Biochemist: The target is a response regulator receiver domain-containing protein from Sediminibacterium.

Target sequence: MPHTIKILLIEDDQDDIELLQETLRENGIDYELELIKDGGQVAGYLGNVREAPDVIVMDFNLPKIHGREILRDIRSATGFQHVPIVILSTSSATEDINYSYNQGASRYLIKPTTLAGIRNVVDVIVSLANEAGNENIVE

Starting minibinder: MDAVLAGLERLRSRAKSGKVKRQLVLAILAYARDPSGPVGRFLAQYVARALILYALLRRRGSEDEAGERLDQYVERKLRQFAEMARAQQ

Modelled complex:
Amino acid sequence: MPHTIKILLIEDDQDDIELLQETLRENGIDYELELIKDGGQVAGYLGNVREAPDVIVMDFNLPKIHGREILRDIRSATGFQHVPIVILSTSSATEDINYSYNQGASRYLIKPTTLAGIRNVVDVIVSLANEAGNENIVE
Amino acid sequence: MDAVLAGLERLRSRAKSGKVKRQLVLAILAYARDPSGPVGRFLAQYVARALILYALLRRRGSEDEAGERLDQYVERKLRQFAEMARAQQ
Repeated sequence: MPHTIKILLIEDDQDDIELLQETLRENGIDYELELIKDGGQVAGYLGNVREAPDVIVMDFNLPKIHGREILRDIRSATGFQHVPIVILSTSSATEDINYSYNQGASRYLIKPTTLAGIRNVVDVIVSLANEAGNENIVE
Repeated sequence: MDAVLAGLERLRSRAKSGKVKRQLVLAILAYARDPSGPVGRFLAQYVARALILYALLRRRGSEDEAGERLDQYVERKLRQFAEMARAQQ
């Protein structure tokens, strides 16, 4: 029986938030969304959350705090070392991609410009969330 | 016609606000001056995602609701663009 996918979304752009939500709904995904729009609040969230999400989706280009700092904070937080992280970015720079994977991102995706692209983002999110729910710790 | 210019015109026709329509005319002119520069690349990504969002909202709601949401989207994005342009000087 499928369970509700718990998604933490770190994204400040209301329009990108809506685009992801509408795509999840269109694809019939049963999900719960926790939203952090202010990257400066991520550290507090990590210290106070009772249950880790099944997957984290984060924008790398946040206005106040560099996504690299947030990624490091997530990976160093107790209870979050094994949560899959999907980076959504407008940057295709090799340095950003390499840094993200070196710091433990599960996927680095370029923000799509097609409907097929945004559907693929949803497929990746769902796939990673289900792997986390079905698997023990990956070494 | 260039796909980005066609997309900007489609956004203009879908927008409900006269203010937003005028902002999109300015975006069309800015794109035409330097389509491959930073402005052109920003507008290209924005146009595509705005049209995707409009299409999804249109499927779920009315044309008028989708148009009003599009107005909000365009106004936010063009304000973000103007702020970025000033910061680069």

None of these binders has been made or assayed, so all structures and outcomes are computed predictions.

If A48Y, L56D and Q80Y were made, would binding suffer?

Structural biologist: Yes, predicted binding suffers, and the starting design remains the running best. Originally, binder Ala48 rests against target Thr113, binder Leu56 meets target Glu22, Glu26 and Leu115, and binder Gln80 has no consistent partner. The variant cannot be placed reliably. Aspartate beside those glutamates may be repelled, but its effect isn't isolated.

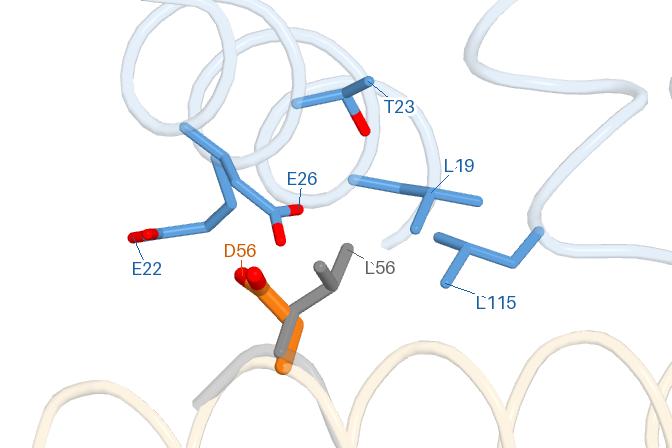
L56D laid onto the earlier pose near target Glu22, Glu26 and Leu115, with the old side chain gray, the new one orange and target residues blue. Only one of the repeated predictions is pictured each time, with dashes for its possible hydrogen bonds; the description keeps to bonds found in a majority of the models.

Biochemist: If the binder carried Q45Y, would binding get stronger?

Structural biologist: Yes, it is predicted to get much stronger, making this the running best. Binder Gln45 only grazes target Thr90, whereas tyrosine lies against Thr90, Lys111 and Thr113, probably burying more loop surface under its ring. Binder Arg49 also gains a hydrogen bond to the target's Pro112 backbone, while binder Ile52 and Leu53 reach target Ile118 and Glu22, respectively.

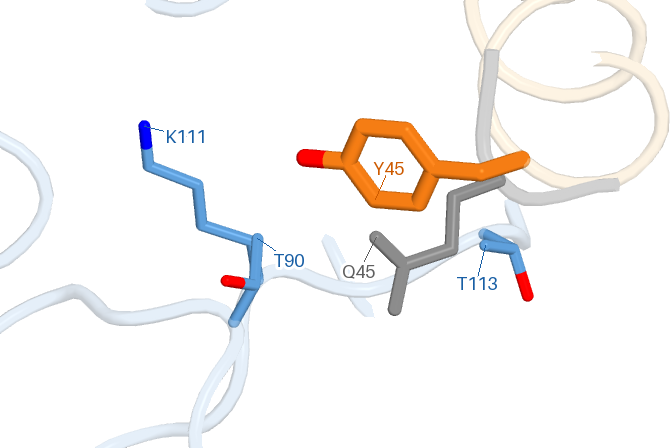
Q45Y beside target Thr90, Lys111 and Thr113.

Biochemist: After L57M, R69H and R76K, is binding lower or higher?

Structural biologist: Much lower, by prediction, with no dependable pose. In the running best, binder Leu57 touches target Glu22, binder Arg69 forms salt bridges with target Asp15 and Glu18, and binder Arg76 also pairs with Asp15. Mostly neutral histidine and shorter lysine may serve these acids poorly.

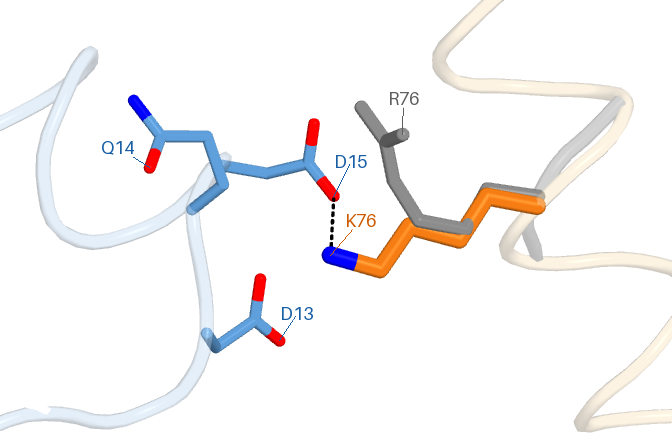
R76K beside target Asp13, Gln14 and Asp15.

Biochemist: What is the expected outcome of K77E relative to the running best?

Structural biologist: Binding is expected to be severely impaired. Binder Lys77 forms salt bridges with target Asp13 and Asp15, and glutamate puts negative charge beside them, presumably turning attraction into repulsion. Binder Tyr45 and Arg49 gain contacts with the target's aspartates but lose those with its Thr90, Pro112 and Thr113.

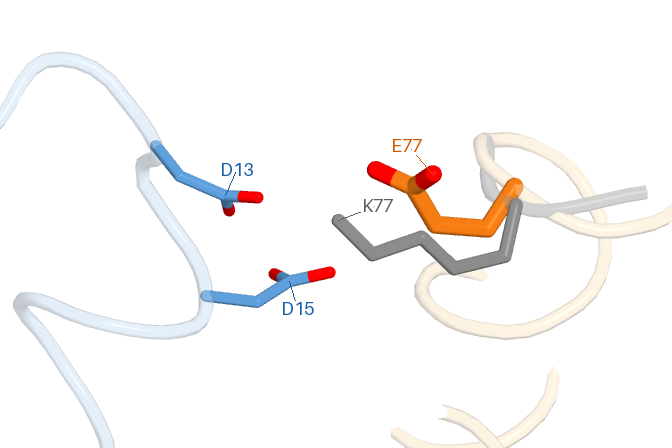
K77E beside target Asp13 and Asp15.

Biochemist: What consequence do A48T, L56N and Y73A have?

Structural biologist: Modelled binding becomes much weaker, and the binder's placement is uncertain. Beforehand, binder Ala48 meets target Thr113, binder Leu56 covers target Glu22, Thr23 and Glu26, and binder Tyr73 leans on target Asp15. Polar asparagine and small alanine plausibly sacrifice packing.

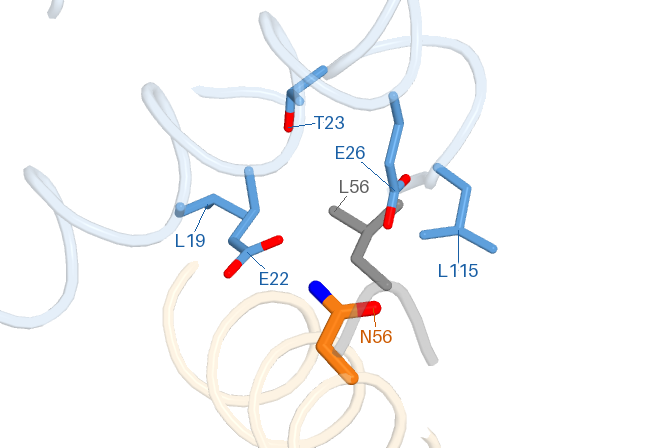
L56N near target Glu22, Thr23 and Glu26.

Biochemist: If I52L, L57I, R59F and R69Q were made, would binding suffer?

Structural biologist: Yes, heavily in the prediction, and no convincing pose emerges. Binder Ile52 normally nestles among target Leu19, Thr114, Leu115 and Ile118, with binder Leu57 on target Glu22. Altered branching could spoil that fit, while replacing binder Arg59 and Arg69 removes the charges paired with target Glu26, Asp15 and Glu18.

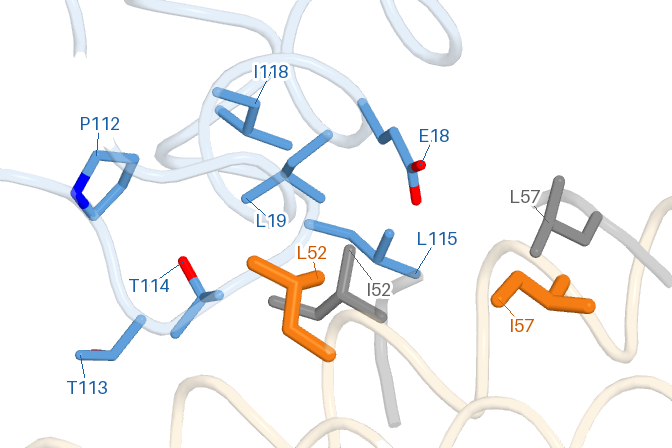
I52L and L57I near target Glu18, Leu19, Leu115 and Ile118.

Biochemist: If the binder carried Y45T, L57M, R59H and Y73H, would binding get stronger?

Structural biologist: No, it is predicted to weaken greatly. Binder Thr45 only brushes target Thr113, giving up tyrosine's broad contact, and binder His59 loses the salt bridge to target Glu26. Binder Met57 still touches target Glu22. Binder His73 adds hydrogen bonds to target Asp15 and Glu18, but binder Lys77 lets go of Asp15. The losses apparently outweigh the new bonds.

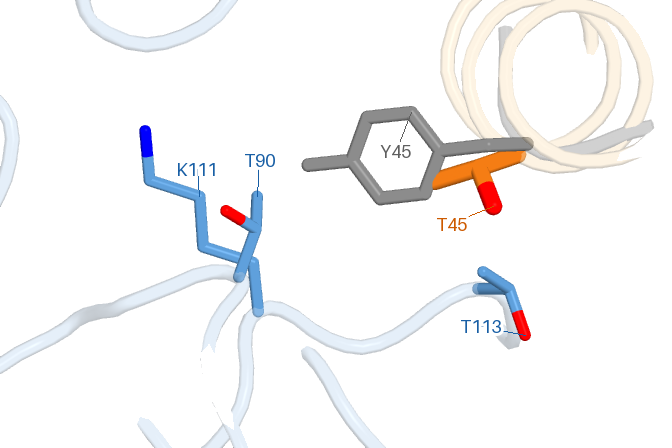
Y45T beside target Thr90, Lys111 and Thr113.

Biochemist: After R49M, R60H and R76N, is binding lower or higher?

Structural biologist: Far lower in the model, with no trustworthy placement. Binder Arg49, Arg60 and Arg76 ordinarily pair with target Asp16, Glu22 and Asp15, respectively. Stripping positive charge opposite this acidic surface is a likely cause, and methionine's side chain cannot donate Arg49's hydrogen bond to target Pro112.

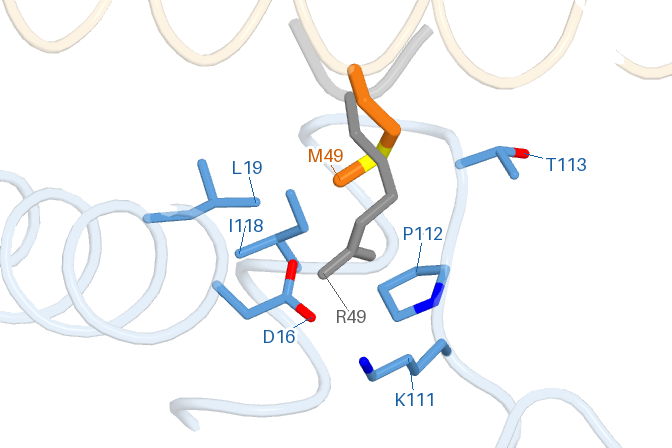
R49M near target Asp16, Leu19 and Pro112.

Biochemist: How should Y45D, L56F and R76H compare with the running best?

Structural biologist: Expected binding is greatly impaired, and the new contacts are uncertain. The binder gives up the ring lying on target Thr90, Lys111 and Thr113 and the arginine paired with target Asp15. Phenylalanine may also fit less well than leucine against target Glu22, Thr23 and Glu26.

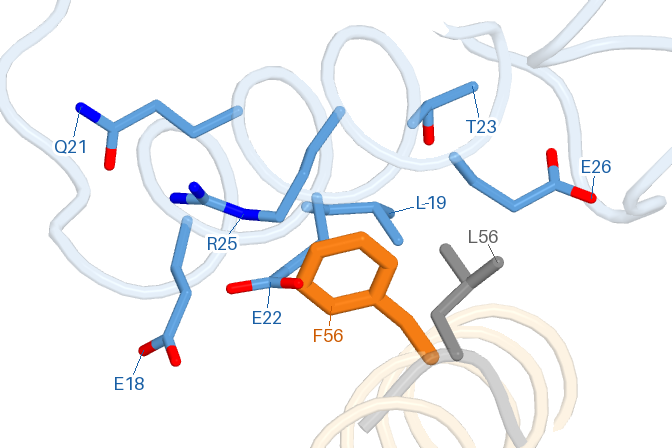
L56F laid onto the earlier pose near target Glu22, Thr23 and Glu26.

Biochemist: What do R49M, I52E, L53F and R76G do to binding?

Structural biologist: Computed binding becomes far weaker, without a credible pose. The arginines serving target Asp16 and Asp15 are gone, and a ring replaces binder Leu53, which lies on target Glu18, Leu19 and Glu22. Binder Glu52 would bring charge to the nonpolar patch around target Leu115, where burial is probably costly.

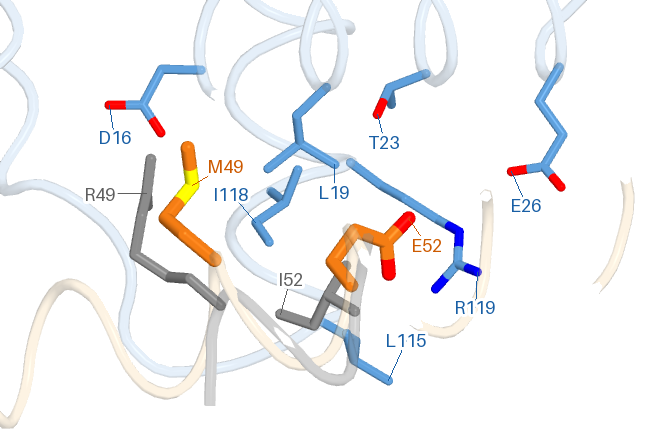
I52E and R49M near target Asp16, Leu19, Leu115 and Ile118.

Biochemist: If A48R, I52R and Y73L were made, would binding suffer?

Structural biologist: Yes, predicted binding suffers badly. The binder adopts another pose, where these positions no longer hold target Thr113, the Leu115 patch or Asp15. Long, charged arginines may not fit where alanine and isoleucine sit, even against an acidic target.

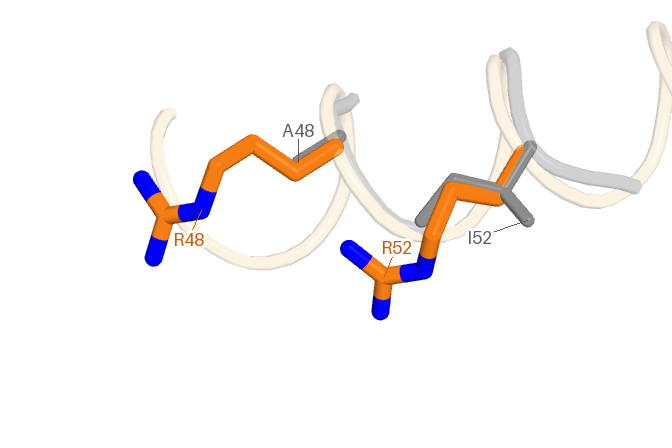
I52R and A48R, with the old binder laid onto the new pose and no target residue close enough to draw.

Biochemist: If the binder carried R49K, I52V and Y73L, would binding get stronger?

Structural biologist: No, it is expected to weaken sharply. Binder Lys49 keeps the salt bridge to target Asp16 and adds Asp13, but loses Leu19 and the Pro112 backbone bond. Binder Val52 retains target Thr114 and Leu115 but misses Leu19 and Ile118, while binder Leu73 still touches target Asp15. Preserving charge and hydrophobicity seems insufficient when reach and shape change.

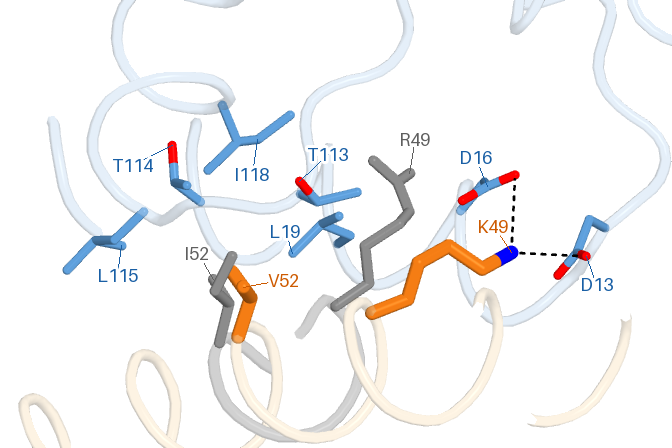
I52V and R49K near target Asp13, Asp16, Thr114 and Leu115.

Biochemist: After L56Y, L57Y and Y73F, is binding lower or higher?

Structural biologist: Much lower, as modelled. Binder Tyr56 adds packing on target Leu19 and Leu115 and a hydrogen bond to Thr23. Binder Tyr57 trades target Glu22 for a hydrogen bond and packing with Glu18, and binder Phe73 stays on target Asp15. Binder Tyr45 loses target Lys111, but the contacts don't readily explain so large a drop.

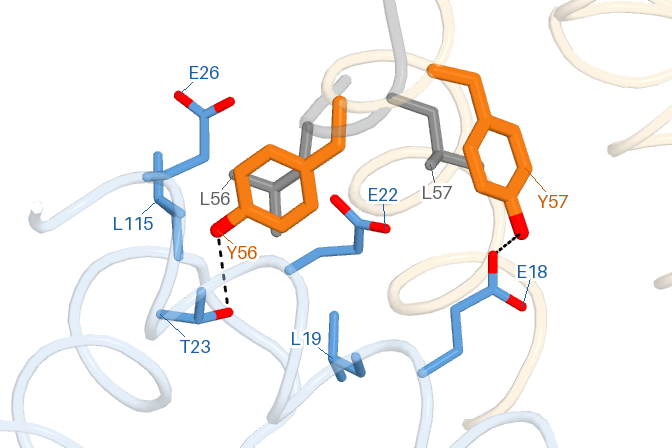
L56Y and L57Y near target Glu18, Glu22, Thr23 and Leu115.

Biochemist: What is the expected outcome of S36D, L53M and Y73M?

Structural biologist: Predicted binding improves, and all three join Q45Y in the running best. Binder Met53 keeps leucine's contacts with target Glu18, Leu19 and Glu22, and binder Met73 keeps tyrosine's with target Asp15. Binder loop position 36 has no stable partner before or after, and binder Lys77 loses its packing on Asp15. Flexible methionines might settle more comfortably, but the contacts leave the gain unexplained.

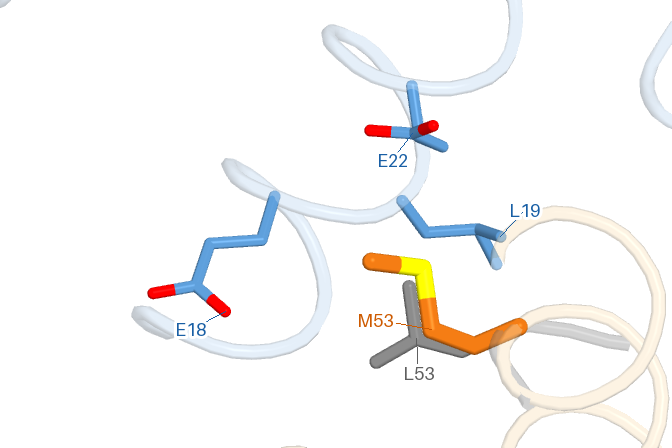
L53M beside target Glu18, Leu19 and Glu22.

Biochemist: What consequence does A48G have?

Structural biologist: Computed binding becomes weaker, so alanine stays. Binder Ala48 sits against target Thr113, which glycine hardly reaches. Although binder Ile52 picks up target Leu19, removing the methyl group probably costs both local packing and helix stability.

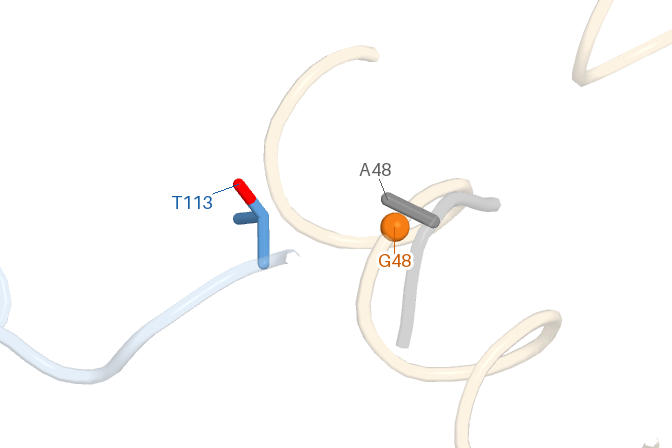
A48G beside target Thr113.

Biochemist: If Y46D, L56A, R59G and M73E were made, would binding suffer?

Structural biologist: Yes, predicted binding falls steeply, and in the changed pose none of these positions holds the target. Binder Leu56's packing on target Glu22 and Glu26 disappears, as does binder Arg59's salt bridge to Glu26. Binder Tyr46 previously skims target Asp15 and binder Met73 rests on it, so acids there may be repelled.

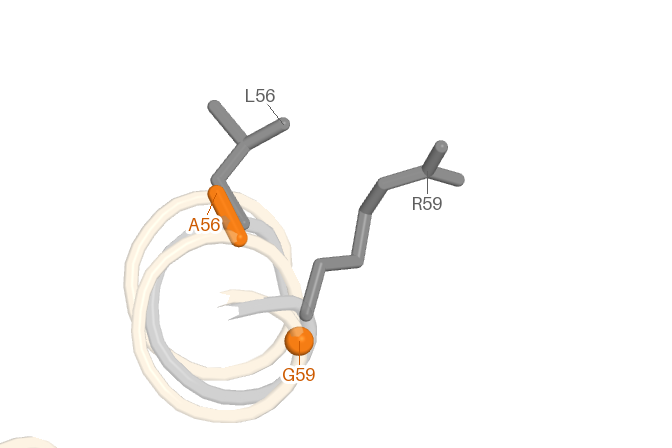
L56A and R59G, with the old binder laid onto the new pose and no target residue close enough to draw.

Biochemist: If the binder carried I28R, G61L, Q80E and Q88A, would binding get stronger?

Structural biologist: Yes, it is predicted to get stronger, and this variant becomes the running best. None of these positions consistently touches the target, before or after, though binder Arg59 gains packing against target Glu26. An indirect effect on the binder's fold is possible, but the contacts establish no cause.

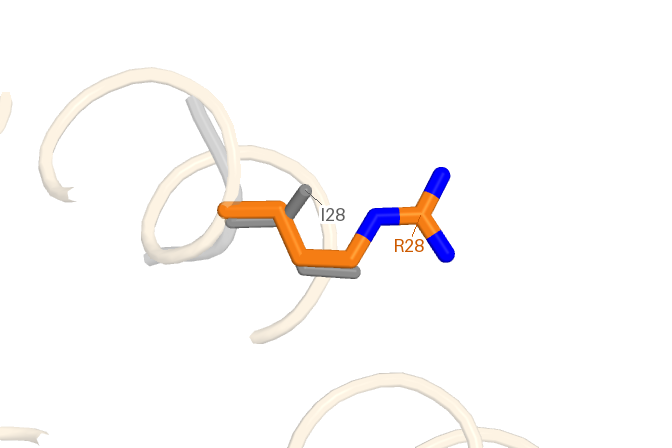
I28R, with no target residue close enough to draw.

Biochemist: Which design is best overall?

Structural biologist: That last variant, carrying I28R, S36D, Q45Y, L53M, G61L, Y73M, Q80E and Q88A. Its predicted binding is far better than the starting design's, and its interface is modelled with confidence.

Final sequence: MDAVLAGLERLRSRAKSGKVKRQLVLARLAYARDPDGPVGRFLAYYVARALIMYALLRRRLSEDEAGERLDQMVERKLREFAEMARAAQ

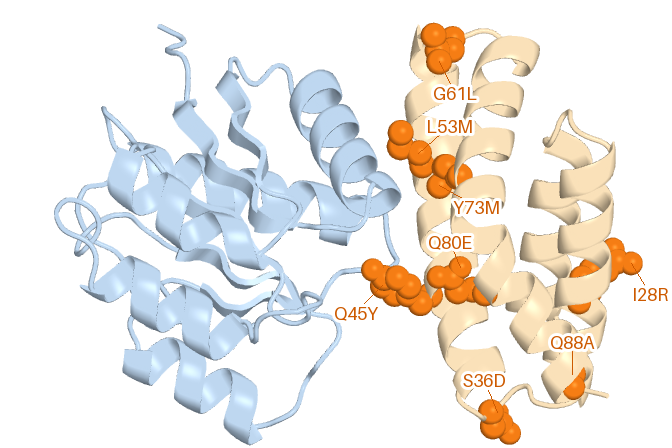
The final complex, with the target pale blue, the binder pale orange and side chains that differ from the start as orange spheres.

Biochemist: What does this target want from a binder?

Structural biologist: The predictions favor close packing surrounded by positive charge, supplied by the binder's third and fourth helices. The clearest individual gain is binder Tyr45, whose ring covers target Thr90 and Lys111. Small binder Ala48 suits target Thr113, and branched binder Ile52 suits target Thr114 and Leu115. Nonaromatic, hydrophobic binder Met53, Leu56, Leu57 and Met73 line the target helix from Asp15 to Glu26.

Around them, binder Arg49 pairs with target Asp16 and bonds to the Pro112 backbone, while binder Arg59, Arg60, Arg69, Arg76 and Lys77 meet the target's acids from Asp13 to Glu26. Only binder positions 45, 48 and 77 are changed alone, so the other preferences are less certain.

The predictions disfavor acids facing that acidic stretch, removal of the arginines, charge at binder position 52 and glycine at 48. Variants with rings at binder position 56 also fare poorly, even when they add hydrogen bonds.